Binder variants against ribosomal protein bS20

The target is small ribosomal subunit protein bS20 from Prochlorococcus marinus subsp. pastoris.

Target sequence: MANNKSAKKRIQVAERNRLVNKSYKSTVRTLTKKTLANCEKYKQEPNSDNKDLVLVSVNQAFSLIDKAVKKNVLHKNNGANKKSKINKVVKDFLTSK

Starting minibinder sequence: SEREARIARLEGILREAQRDFREFEHDEKTSKSKKNKRDSREFRERTQWFINEVEELLADARQ

The two are predicted to dock like this:
Amino acid sequence: MANNKSAKKRIQVAERNRLVNKSYKSTVRTLTKKTLANCEKYKQEPNSDNKDLVLVSVNQAFSLIDKAVKKNVLHKNNGANKKSKINKVVKDFLTSK
Amino acid sequence: SEREARIARLEGILREAQRDFREFEHDEKTSKSKKNKRDSREFRERTQWFINEVEELLADARQ
Repeated sequence: MANNKSAKKRIQVAERNRLVNKSYKSTVRTLTKKTLANCEKYKQEPNSDNKDLVLVSVNQAFSLIDKAVKKNVLHKNNGANKKSKINKVVKDFLTSK
Repeated sequence: SEREARIARLEGILREAQRDFREFEHDEKTSKSKKNKRDSREFRERTQWFINEVEELLADARQ
């Protein structure tokens, strides 16, 4: 009747994908918090070293988003939107008076 | 050295951002959707801002 090996493979793949997606979401959340903390540090002490920390943490988040798109955890447009929102938040933070 | 490592890191970040810029520029030009064209333009513009900030730090690091 049904192919039990094929059904078990699909279940294993689905569970692996769920775990990867959960890990991605947790790591994105952590990197976003790090980026905001670095932005706050720069606002208190505006110097090039602290700005470096902000831009490096932004890039770390972007690399994770790219990886999630490559692994089909995110669609390409969803990834692009997330990067754009991070840039907006950081830009608004760094240019606010 | 620590200075050379910082420069290499910033150059890597710049290369990745320039790749993103070119991808969004392409999507802006080729998308058939009005919404997708507008979104891609916004993404390109915000990526350009990020590129400008990285280039400023890179110039400082190279002095």

Every structure and binding outcome here is predicted, not measured.

What would you expect p.Phe43Tyr to do to binding, given that the binder's Phe43 rests against target Ala80, Asn81 and Ser84? It is predicted to strengthen it. Tyrosine keeps those contacts and adds a hydrogen bond to Asn81, the likely benefit, although binder Arg19 loses its salt bridge to target Asp66. This variant becomes the incumbent, the best design so far and the base for further replacements.

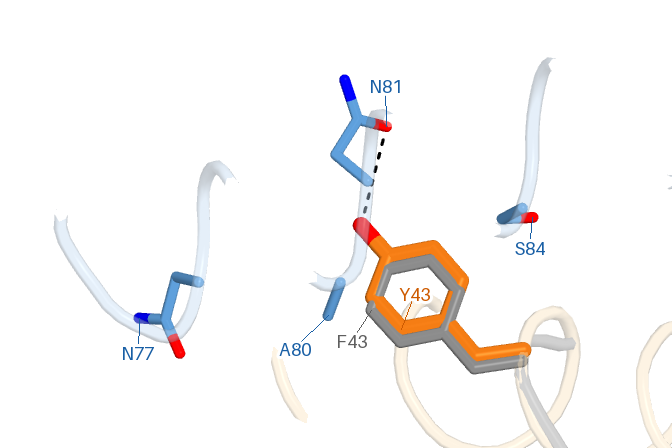
Binder p.Phe43Tyr is shown by target Ala80, Asn81 and Ser84, with the old side chain gray, the new orange and target residues blue. In every panel, a dashed line is a polar contact in that particular model; the text counts only contacts that most of the models share.

How should p.Ile13Leu fare against the incumbent, where Ile13 of the binder's first helix touches target Val56 and Asn59? Predicted binding is greatly impaired. No reliable bound arrangement emerges. Leucine is just as large and hydrophobic, so isoleucine's branching near the backbone probably matters.

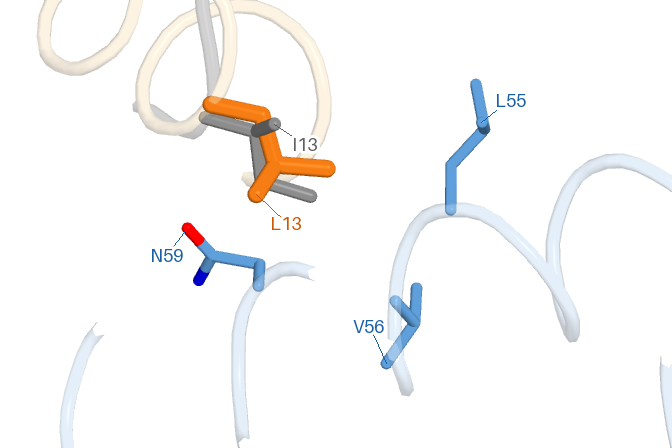
Binder p.Ile13Leu is overlaid on the incumbent's pose by target Leu55, Val56 and Asn59.

Is p.Arg6Val/p.Trp49Gln a gain-of-binding variant, when binder Arg6 pairs with target Asp52 and binder Trp49 lies against target Val90, Lys91 and Leu94? No, modelled binding falls sharply. The binder's placement becomes uncertain. Losing the salt bridge, the broad ring or both could be responsible.

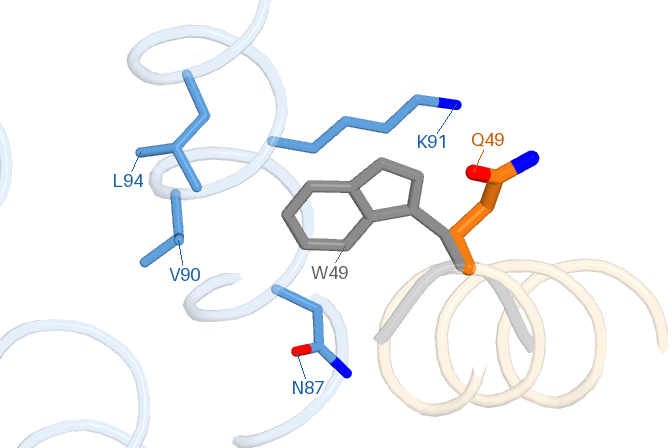
Binder p.Trp49Gln is overlaid on the incumbent's pose by target Val90, Lys91 and Leu94.

What might p.Ile13Asn do, putting an amide where the binder meets target Val56 and Asn59? It is expected to weaken binding greatly. The complex cannot be modelled with assurance, perhaps because a polar group poorly replaces isoleucine's fit against Val56.

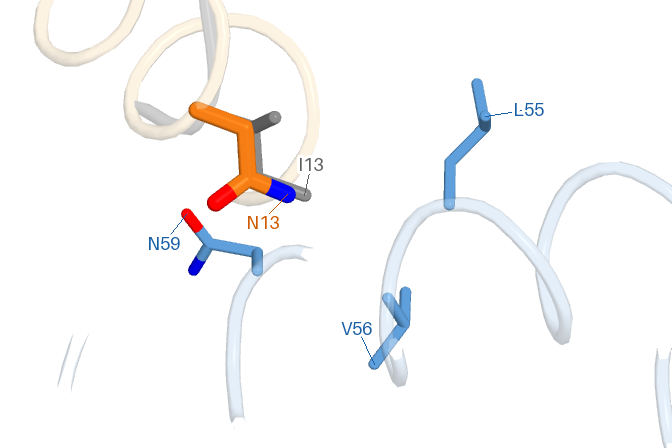
Binder p.Ile13Asn is superimposed on the earlier pose near target Leu55, Val56 and Asn59.

Where should p.Glu53Leu rank, given that Glu53 of the binder's second helix touches target Leu55 and forms a salt bridge with Lys51? It falls far below the incumbent in predicted binding. No convincing complex forms. Leucine could offer nonpolar contact, but the pairing with lysine's charge is probably missed.

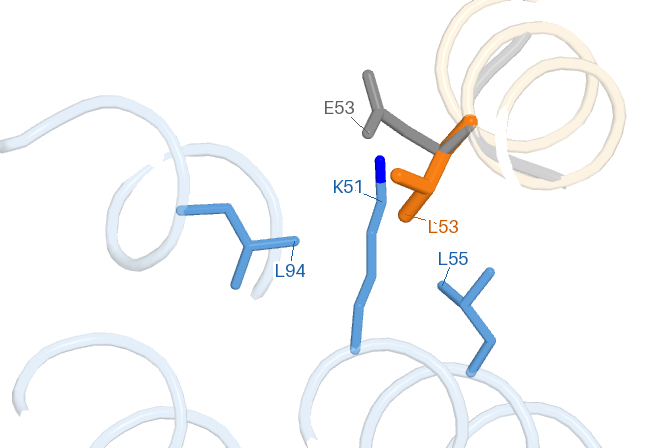
Binder p.Glu53Leu is superimposed on the earlier pose near target Lys51, Leu55 and Leu94.

Does p.Phe50Met gain binding by exchanging the binder ring that sits against target Leu55 and Val58 for a flexible chain? No, the computed loss is large. The new contacts are uncertain, but hydrophobicity alone seems insufficient here.

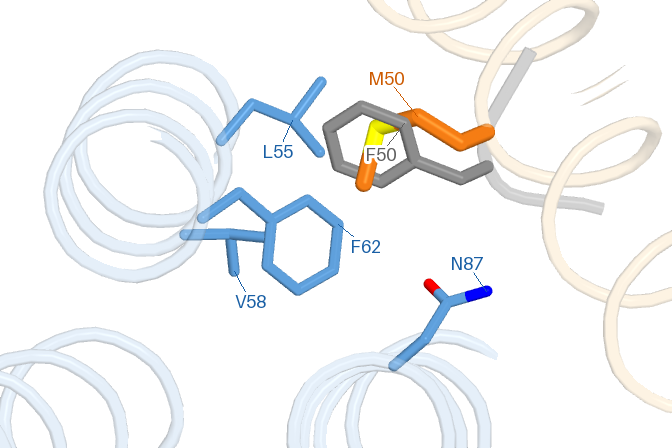
Binder p.Phe50Met appears among target Leu55, Val58, Phe62 and Asn87.

What, if anything, would p.Glu16Asn do, since binder Glu16 only grazes target Asn59 and Ser63? It is predicted to strengthen binding greatly, and is carried forward. Asn16 hydrogen-bonds to target Asn59, while binder Arg6 settles against target Asp52 and binder Arg19 regains its bridge to target Asp66. The shorter, neutral amide plausibly suits this polar spot better than a carboxylate.

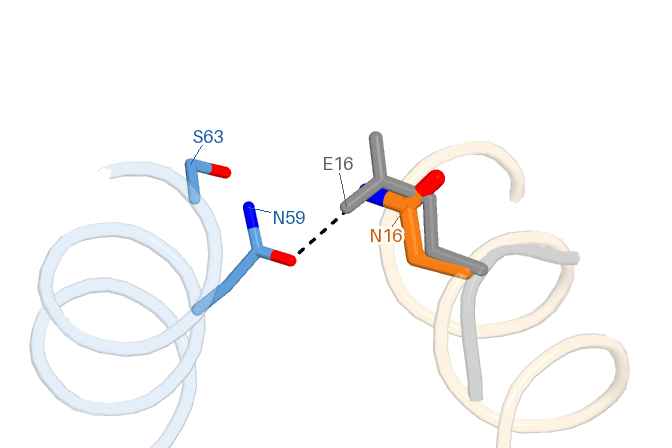
Binder p.Glu16Asn appears opposite target Asn59 and Ser63.

How should p.Phe50Lys compare with this incumbent, putting a charge in place of the binder ring beside target Leu55 and Val58? Predicted binding is comparable, so Phe50 stays. Lysine touches target Leu55 and hydrogen-bonds to Asn87. Binder Ile13 gains contact with Leu55, while binder Arg6, Glu53 and Val54 lose some packing. The new bond, which methionine's side chain is ill equipped to make, may offset the missing ring.

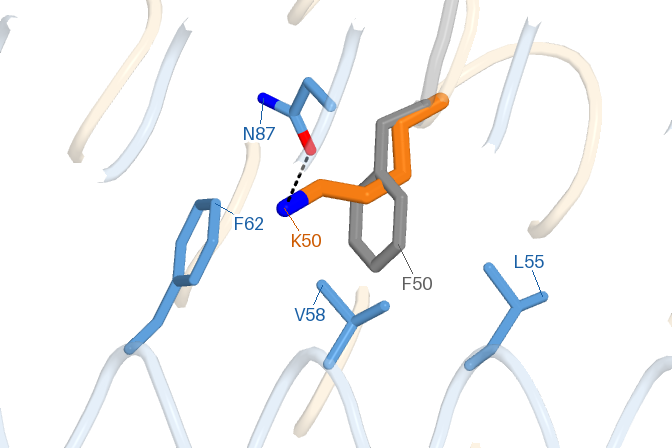
Binder p.Phe50Lys is drawn with target Leu55, Val58, Phe62 and Asn87.

Should p.Ile13Ser, which shrinks the binder side chain facing target Val56 and Asn59, count as a gain of binding? No, it shows a large predicted loss. Serine still reaches Asn59 but leaves Val56, again suggesting that isoleucine's particular fit matters.

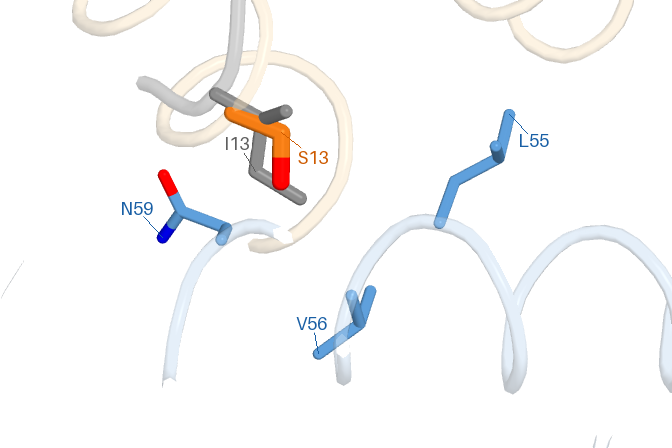
Binder p.Ile13Ser is drawn with target Leu55, Val56 and Asn59.

What would you expect from p.Glu53Asp, which shortens the binder acid that meets target Lys51 and Leu55? Modelled binding is much weaker. The binder finds no dependable position. Taken with the leucine variant, this suggests that the site needs both charge and reach.

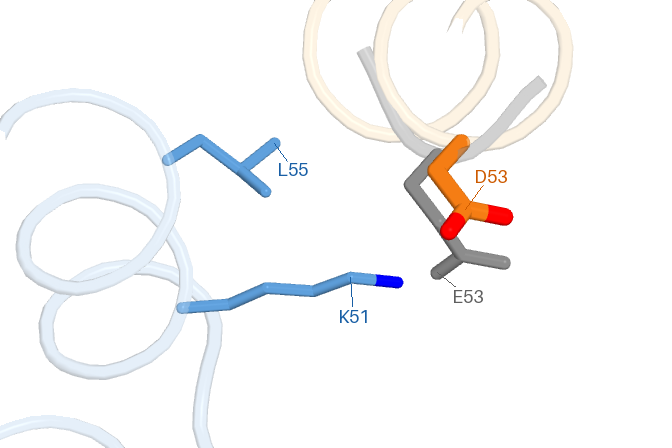
Binder p.Glu53Asp is set onto the incumbent's pose beside target Lys51 and Leu55.

What outcome is likely for p.Trp49Val, which trims the binder side chain covering target Val90, Lys91 and Leu94? Binding is predicted to be severely impaired relative to the incumbent. The docking is unresolved even with binder Arg6 intact. Valine, like glutamine, is probably too small to span this patch.

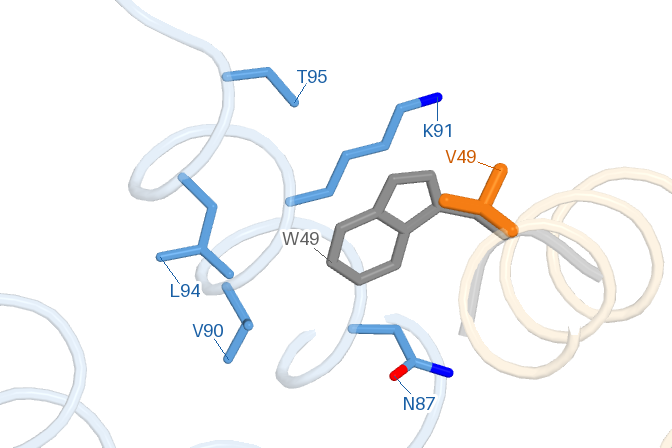
Binder p.Trp49Val is set onto the incumbent's pose beside target Val90, Lys91 and Leu94.

Is p.Phe50Ile a gain-of-binding variant, with a branched chain replacing the binder ring against target Leu55 and Val58? No, computed binding drops steeply. No trustworthy complex results. Like methionine, isoleucine offers neither the ring nor lysine's hydrogen bond, which may explain the loss.

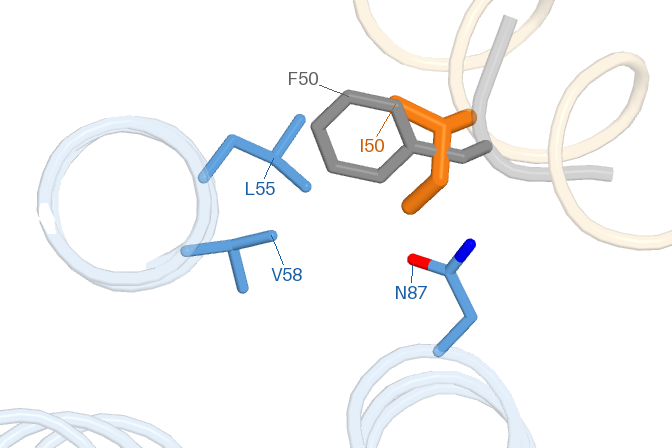
Binder p.Phe50Ile is shown near target Leu55, Val58 and Asn87.

What might p.Asp20Tyr do, given that binder Asp20 pairs with target Lys83 but lies near the like charge of target Asp66? Probably nothing, as predicted binding is about level, and Asp20 stays. Tyrosine contacts target Phe62 and hydrogen-bonds to Asp66, but the Lys83 bridge goes, as does binder Arg46's bond to the backbone of target Ser84. Gains and losses may cancel.

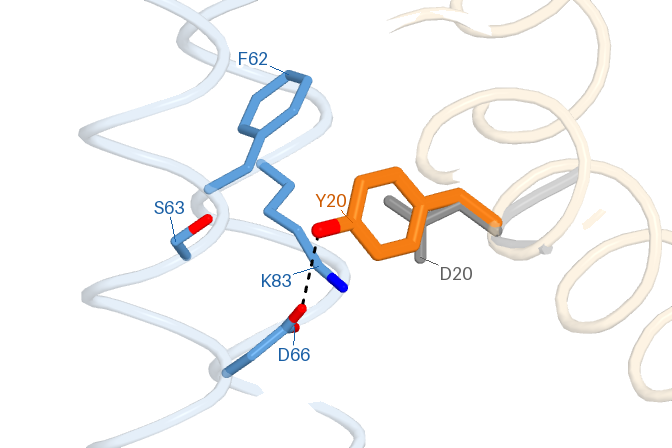
Binder p.Asp20Tyr is shown among target Phe62, Ser63, Asp66 and Lys83.

How should p.Arg46Asp/p.Leu57Ala fare against the incumbent? Binder Arg46 hydrogen-bonds to target Ser84 and lies against the positive Lys88, while binder Leu57 touches target Ser48, Lys51, Asp52 and Leu55. Predicted binding improves, and both replacements are kept. Asp46 bonds to target Ser84, touches Asn87 and forms a salt bridge with Lys88, which binder Glu42 now also engages. Ala57 merely brushes target Asp52 and Leu55. Turning repulsion into attraction is a plausible reason, but neither replacement is tested alone.

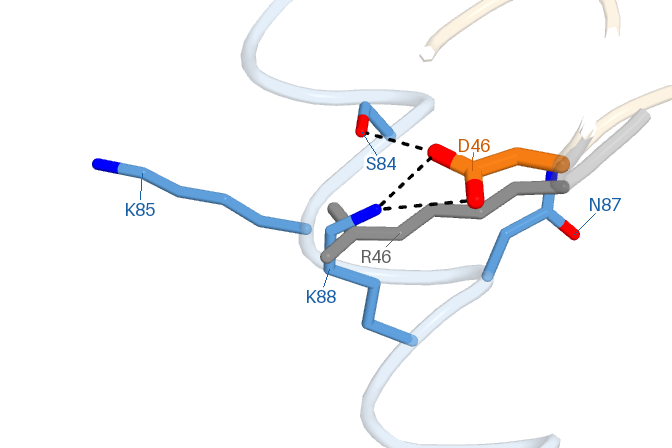
Binder p.Arg46Asp appears beside target Ser84, Asn87 and Lys88.

Does p.Leu10Met gain binding, where binder Leu10 hardly reaches target Asp52 and Leu55? No, the modelled effect is neutral, and Leu10 stays. Methionine rests against Asp52, but a nonpolar contact with an acid probably adds little.

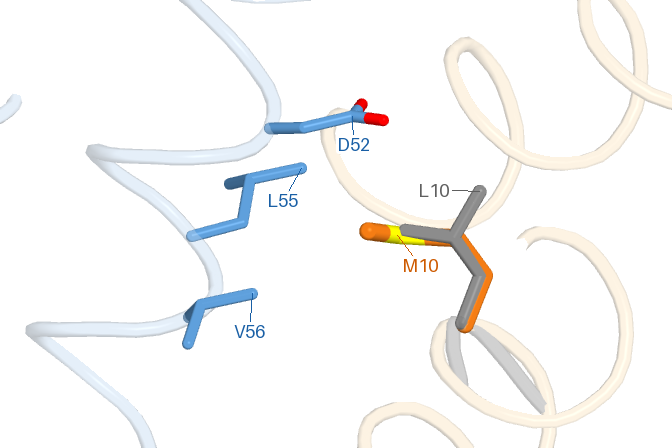
Binder p.Leu10Met appears beside target Asp52, Leu55 and Val56.

What would p.Arg9Val/p.Asp60Ser do, when binder Arg9 leans on target Val56 and binder Asp60 skims target Ser48? It is expected to leave binding about the same, so the incumbent stands. Val9 scarcely meets Val56 and Ser60 makes no lasting contact, suggesting that neither original contact contributes much.

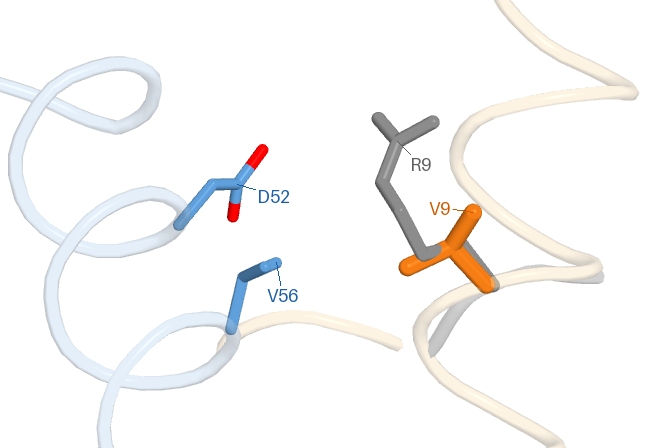
Binder p.Arg9Val is drawn with target Asp52 and Val56.

The best design overall carries p.Glu16Asn/p.Phe43Tyr/p.Arg46Asp/p.Leu57Ala. It ranks far above the start in predicted binding, with a confidently modelled interface.

Its sequence: SEREARIARLEGILRNAQRDFREFEHDEKTSKSKKNKRDSREYREDTQWFINEVEEALADARQ

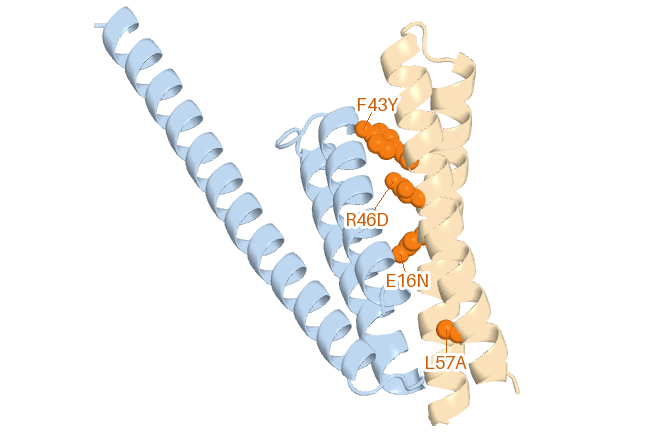
The whole final complex shows the target in pale blue, the binder in pale orange and the side chains that differ from the start as orange spheres.

The predictions favor a binder with closely fitted anchors: Ile13 against target Val56 and Asn59, the broad ring of Trp49 over target Val90, Lys91 and Leu94, and Glu53 reaching target Lys51. At binder position 50 they favor phenylalanine against target Leu55 and Val58, with lysine comparable when it bonds to target Asn87.

Around those anchors they favor matched polar partners: binder Asn16 for target Asn59, binder Tyr43 for target Asn81 and, at least alongside Ala57, binder Asp46 for target Lys88. Binder positions 9, 10, 20 and 60 tolerate the replacements tried. The predictions argue against shrinking Trp49, shortening or neutralizing Glu53, making position 13 polar, or assuming that another hydrophobic side chain can stand in for Ile13 or Phe50.